Minibinder design against a bacterial YdhG-like domain-containing protein

The binder covers a patch of strands and neighbouring loops on a bacterial YdhG-like domain-containing protein. This surface is rich in tyrosines, which offer both packing and hydrogen bonds, and it carries several charged side chains. The binder is a helical miniprotein of 78 residues.

Target sequence: MADAKTKPTAASVDEYLASRATAQQLVDCHAIMAICARVTGHPPVMWGPSIVGFGSYSYRYDSGHSGTSCLTGLAVRGKELVVYLMVEDPAQMELLTRLGKHRRTAACLYLKRLADVDTAVLEQLIAASVADLQRRYPGATPA

Starting binder sequence: GSEREEKLIEGVIKKAKERGVEVSDEELREIIRKLMREVRTGKLQGPMKLMYMGDPSEEVMEMAVDEMVEIAKAKLKQ

All structures here are computer models, and every effect on binding is predicted from them, not measured. Each variant is made from the current lead and compared with it, beginning with the starting design. Mutations always refer to the binder.

L50Y changes a helix 3 leucine that rests against target Tyr84. The variant is predicted to bind worse, and the model cannot place it reliably. Tyrosine is longer, stiffer and more polar than leucine, so it may not fit the same space.

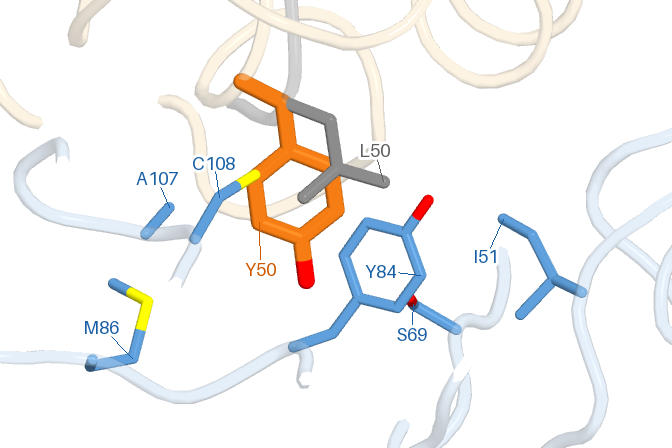
L50Y near target Tyr84 and Met86, with the old side chain gray, the new one orange and target residues blue. Only one of the repeated predictions is pictured each time, with dashes for its possible hydrogen bonds; the text counts only contacts that most of the models share.

L44N replaces a loop leucine that only grazes target Tyr137. Predicted binding is about the same, and the mutation is not kept. Asn44 lies against target Tyr59, binder Lys43 gains a salt bridge to target Glu88, and binder Met53 loses its backbone hydrogen bond to target Ala106. The gains and losses may cancel, and the leucine side chain seems dispensable.

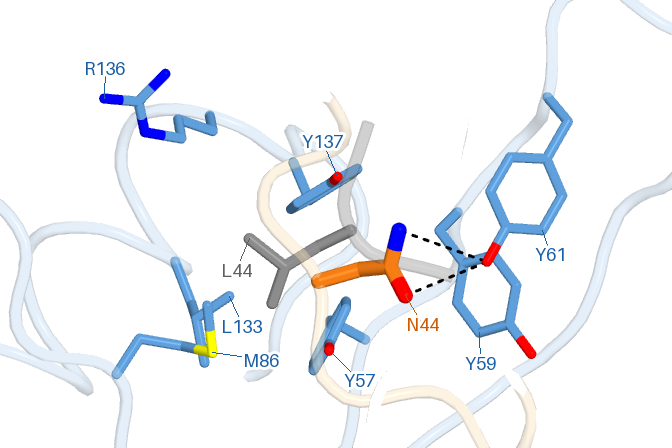
L44N among target Tyr57, Tyr59, Tyr61 and Tyr137.

P56V alters a loop proline in marginal contact with target Arg77. This variant is predicted to bind worse and has no dependable pose. So light a contact hardly explains the loss; proline may instead help shape the loop leading into helix 4.

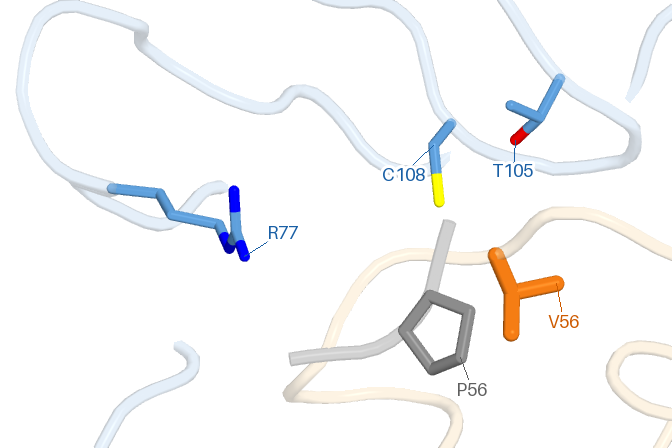
P56V beside target Arg77, Thr105 and Cys108.

D55W replaces a loop aspartate that forms salt bridges with target Arg77 and Arg103, plus backbone hydrogen bonds to target Arg77 and Tyr110. The prediction is for worse binding, with the placement uncertain. A bulky, neutral ring cannot pair with the arginines as a carboxylate does, which is the likely cost.

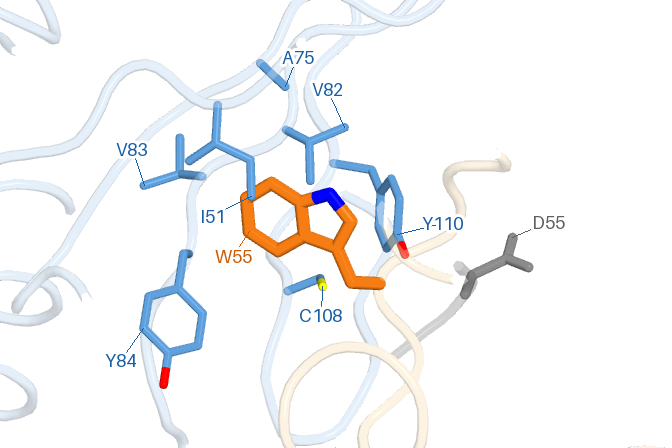
D55W with target Ile51, Tyr84, Cys108 and Tyr110.

G54I/D66S/I71V spans that loop and helix 4. Binder Gly54 skims target Thr105, Cys108 and Tyr110, binder Asp66 pairs with target Lys5, and binder Ile71 sits against target Tyr61 and His65. The combination is predicted to bind worse, and no convincing complex emerges. Crowding in the loop, a lost charge pair or thinner packing could each be responsible.

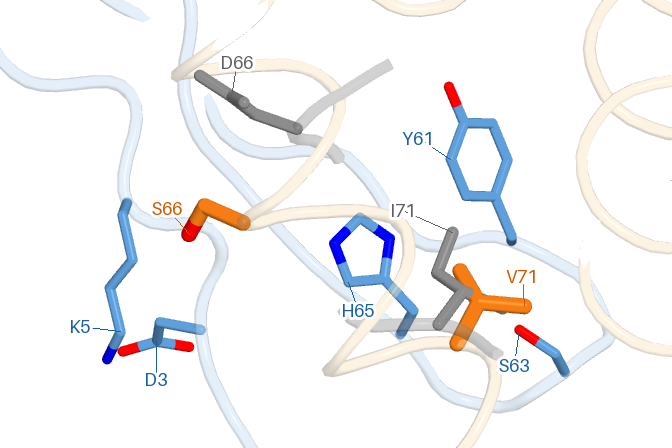
D66S and I71V near target Lys5, Tyr61 and His65.

G54A adds just a methyl group to the glycine beside target Thr105, Cys108 and Tyr110. It is predicted to bind worse, without a settled pose. There may be no room for a side chain here, or the loop may need backbone angles that only glycine adopts easily.

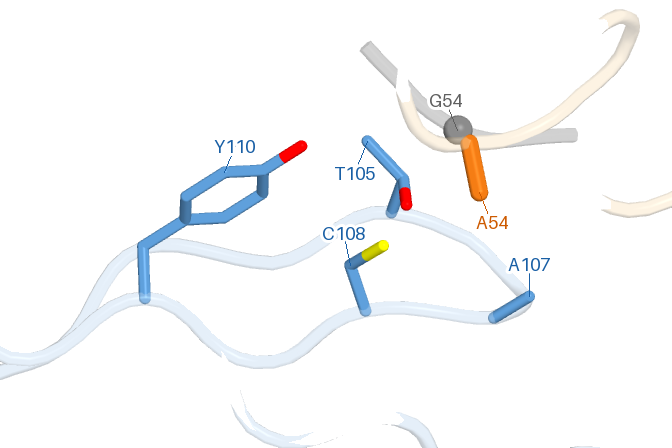
G54A next to target Thr105, Ala107, Cys108 and Tyr110.

E38K reverses the charge of a helix 2 glutamate that touches target Asp62, also negative. The variant is predicted to bind worse and cannot be placed with confidence. Swapping repulsion for attraction would ordinarily help, so the contacts do not explain this result.

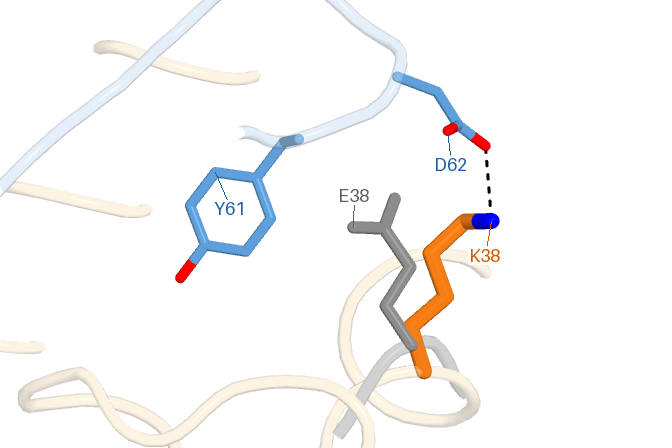
E38K with target Tyr61 and Asp62.

G54L puts a large hydrophobic side chain where glycine brushes target Thr105, Cys108 and Tyr110. Predicted binding is worse, and the pose is unresolved. As with alanine, tight space or backbone strain probably outweighs any added hydrophobic surface.

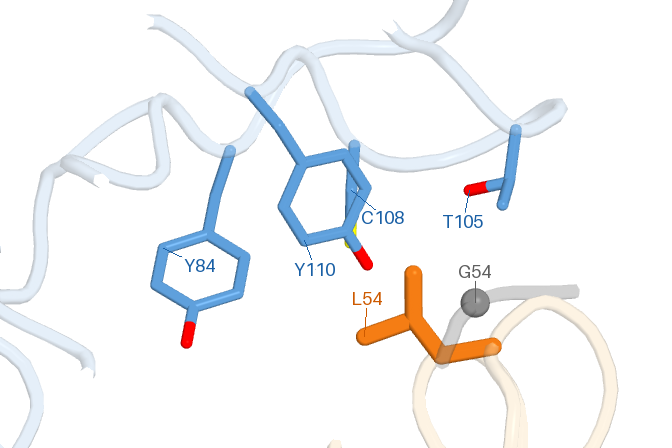
G54L laid onto the current lead's pose, near target Tyr84, Thr105, Cys108 and Tyr110.

M48P replaces a helix 3 methionine lying against target Tyr61. It is predicted to bind worse, with no reliable arrangement on the target. Proline lacks both methionine's reach and a backbone amide hydrogen, so it may remove packing, distort the helix, or both.

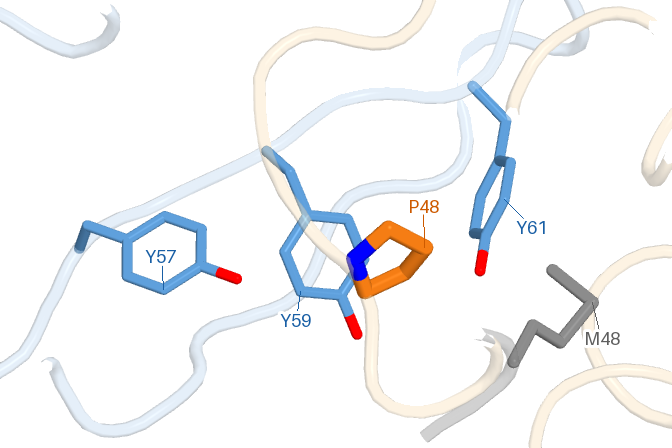
M48P laid onto the current lead's pose, beside target Tyr57, Tyr59 and Tyr61.

L44P changes the loop leucine that lightly contacts target Tyr137. The variant is predicted to bind far better and becomes the current lead. Pro44 itself only grazes target Tyr61. Elsewhere, binder Lys49 gains a hydrogen bond to target Tyr57, binder Gln78 gains one to the backbone of target Ser63, and binder Glu38 no longer presses on target Asp62. Since asparagine here makes little difference, the benefit probably comes from proline restricting the loop to a shape that positions other residues well.

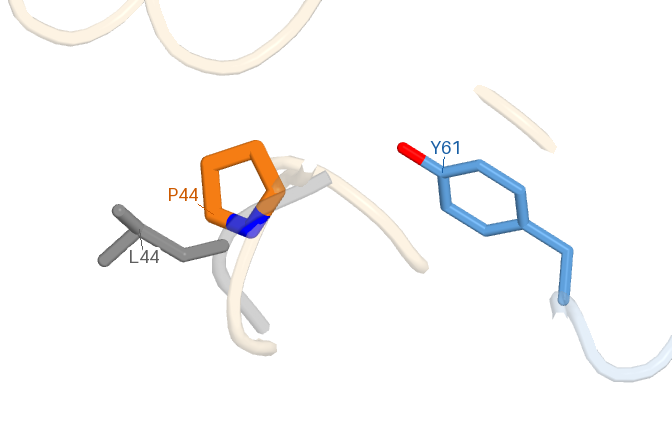
L44P near target Tyr61, with the earlier binder laid onto the new pose.

P44W/M53Q/E59I replaces that proline, at the edge of target Tyr61, and two well-connected residues. Binder Met53 packs against target Met86 and Ala106 and makes backbone hydrogen bonds with target Thr105, Ala106 and Ala107. Binder Glu59 pairs with target Arg20, rests on target Pro49 and Ser50, and hydrogen bonds to that serine. The variant is predicted to bind far worse and has no trustworthy pose. Loop rigidity, hydrophobic packing and a salt bridge are all at stake, so no single mutation can be blamed.

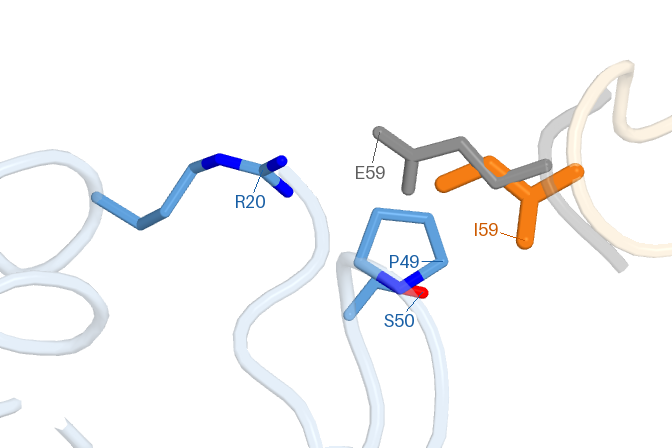
E59I laid onto the current lead's pose, with target Arg20, Pro49 and Ser50.

M61L changes a helix 4 methionine that has no consistent contact with the target. It is predicted to bind worse. Leu61 also stays clear of the target, but hydrogen bonds from binder Gln45 to target Tyr57 and from binder Gln78 to target Ser63 disappear, while binder Glu38 gains one to the backbone of target Asp62. Altered packing within the binder may be shifting the interface.

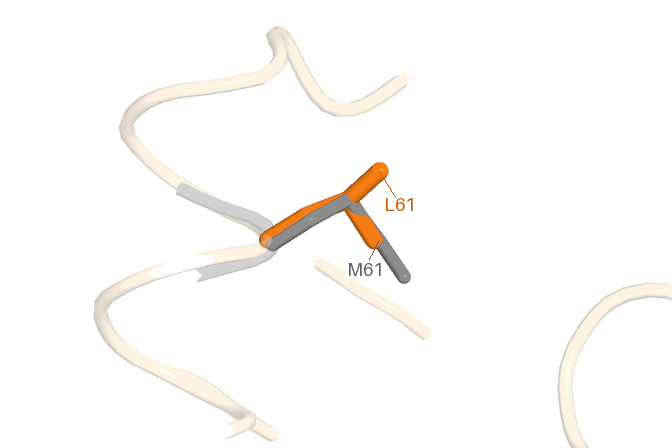
M61L, with no target residue close enough to be drawn.

G42K adds a positive side chain at a helix 2 glycine that has no lasting target contact in the current lead. The variant is predicted to bind worse. Lys42 forms a salt bridge with target Asp62, and binder Glu38 also settles against that aspartate, while binder Gln45 loses its hydrogen bond to target Tyr57. The new charge pair apparently does not make up for the accompanying rearrangement.

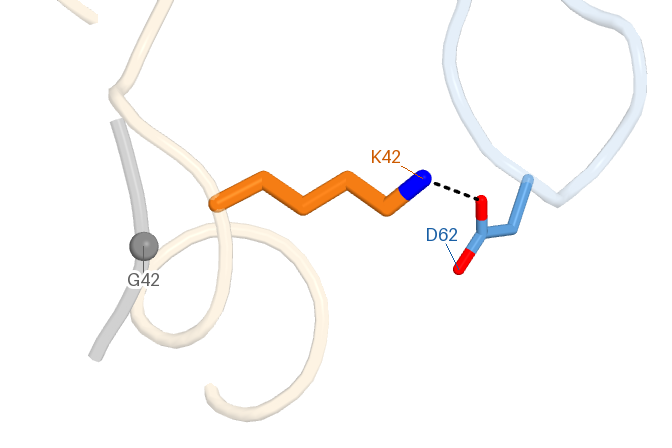
G42K beside target Asp62.

R33K/M48S/K49L involves helices 2 and 3. Binder Arg33 makes no regular contact, binder Met48 lies on target Tyr61, and binder Lys49 hydrogen bonds to target Tyr57 while leaning on target Met86. Predicted binding is far worse, with the placement unclear. Serine offers little packing and a leucine side chain cannot hydrogen bond, both plausible costs, though the mutations are not tested separately.

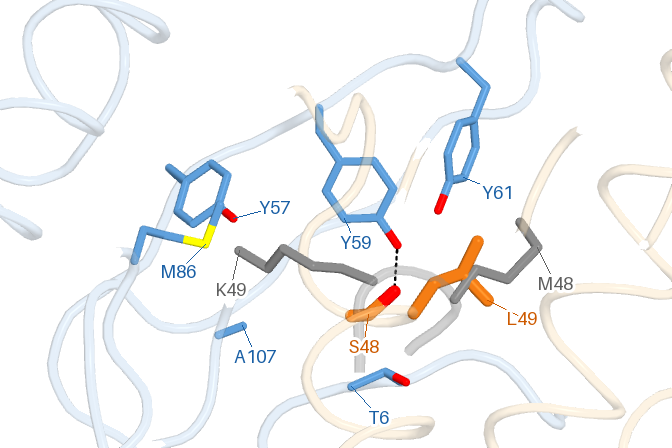
M48S and K49L among target Tyr57, Tyr59, Tyr61 and Met86.

P56W/E59P/E62R alters the region where helix 4 begins. Binder Pro56 now makes a backbone hydrogen bond to target Arg77, binder Glu59 engages target Arg20, Pro49 and Ser50, and binder Glu62 has no steady partner on the target. This variant is predicted to bind far worse and gives no credible complex. The lost salt bridge, altered backbone preferences and a more positive charge near the target's arginines may all contribute.

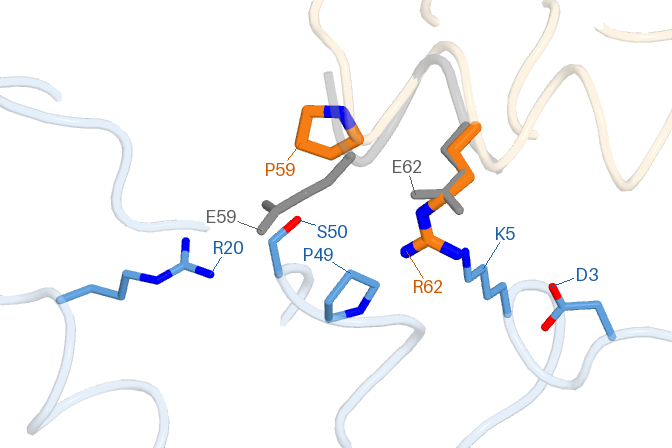
E59P and E62R laid onto the current lead's pose, near target Lys5, Arg20, Pro49 and Ser50.

E59V changes only the glutamate that meets target Arg20, Pro49 and Ser50. It is predicted to bind far worse, and its pose is uncertain. Valine can supply neither the salt bridge nor the side-chain hydrogen bond, and it suits helices less well. A need for glutamate here would also fit the combinations containing E59I and E59P.

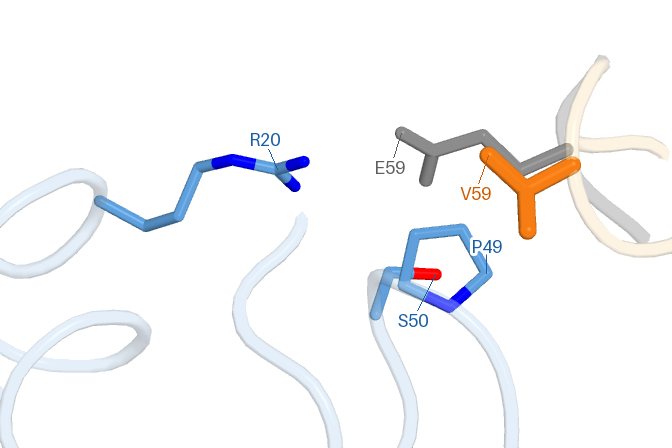
E59V with target Arg20, Pro49 and Ser50.

K49R keeps the positive charge of the lysine that contacts target Tyr57 and Met86. The variant is predicted to bind about as well as the current lead and is not carried forward. Arg49 preserves both the hydrogen bond and the packing, although binder Gln45 loses its own bond to target Tyr57. Either long hydrogen-bond donor seems to serve.

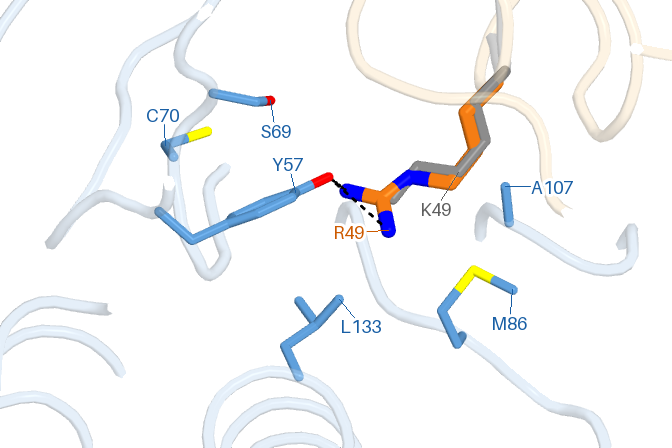
K49R near target Tyr57, Met86 and Ala107.

G54H places a polar ring on the loop glycine that lightly touches target Thr105, Cys108 and Tyr110. The variant is predicted to bind far worse, and its position on the target is in doubt. Small, hydrophobic and polar replacements all fare poorly here, which suggests a limit set by space or backbone geometry more than by side-chain chemistry.

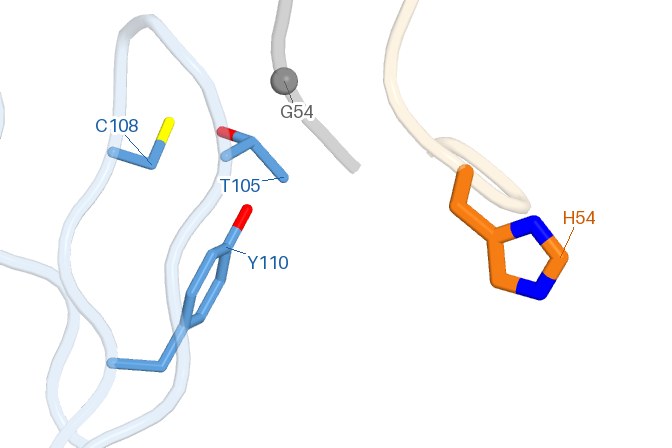
G54H laid onto the current lead's pose, near target Thr105, Cys108 and Tyr110.

G42K/A72V/K73L combines the helix 2 lysine with two more hydrophobic residues in helix 4. None of the replaced residues touches the target consistently. The variant is predicted to bind far better and becomes the current lead. Lys42 forms a salt bridge with target Asp62, while binder Val72 and Leu73 make no steady target contact. Binder Val39 now packs against target Tyr61 as binder Met48 leaves it, and binder Gln45 packs against target Tyr57 and Tyr137. Because G42K alone is predicted to bind worse, the gain seems to need one or both helix 4 mutations, perhaps through a change in how the binder's helices pack. Whether the lysine helps in this setting is unresolved.

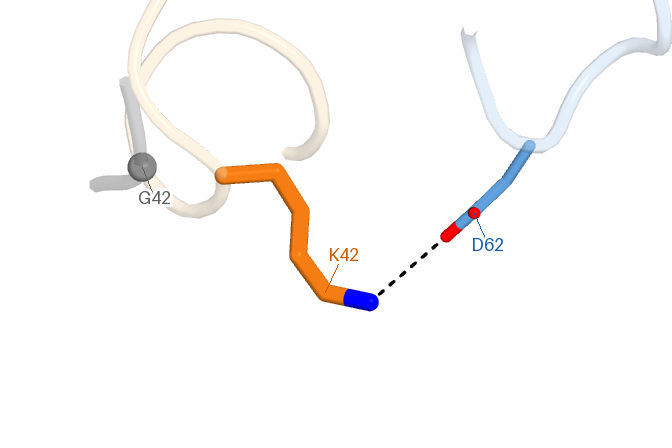
G42K in the G42K/A72V/K73L variant, beside target Asp62.

The best design overall is G42K/L44P/A72V/K73L. It is predicted to bind far better than the starting design, and its interface is modelled with confidence.

Final binder sequence: GSEREEKLIEGVIKKAKERGVEVSDEELREIIRKLMREVRTKKPQGPMKLMYMGDPSEEVMEMAVDEMVEIVLAKLKQ

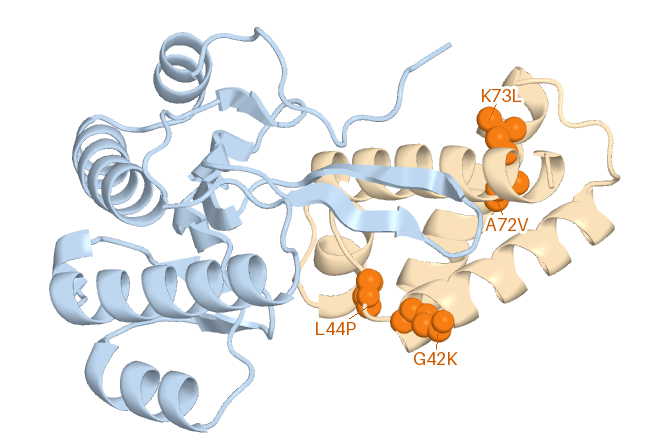
The whole final complex, with the target pale blue, the binder pale orange and the side chains that differ from the start as orange spheres.

The predictions favor a binder that meets this target's arginines with acidic side chains: Asp55 for target Arg77 and Arg103, and Glu59 for target Arg20, with a further hydrogen bond to target Ser50. Around Asp55, they favor keeping the binder's Gly54 and Pro56. Hydrophobic packing comes from binder Leu50 on target Tyr84 and binder Met53 on target Met86 and Ala106, where the two backbones also hydrogen bond.

The target's tyrosine-rich stretch takes a mixture of polar and nonpolar partners. Binder Gln45 contacts target Tyr57, Tyr59, Tyr61 and Tyr137, and lysine or arginine at binder position 49 bonds to target Tyr57. Binder Glu67 bonds to target Tyr59 and His65, while binder Val39 and Ile71 cover target Tyr61. Several of these roles rest on modelled contacts alone. The large predicted gains come with proline at binder position 44 and with Lys42, Val72 and Leu73 together, probably in good part by positioning other residues.

The predictions argue against adding a side chain at binder position 54, putting aromatic bulk at 50 or 55, removing the acid at 59, or placing proline at 48. They also caution against adding a lysine opposite target Asp62 as a lone mutation, and against assuming that a residue off the interface, such as binder Met61, is free to change.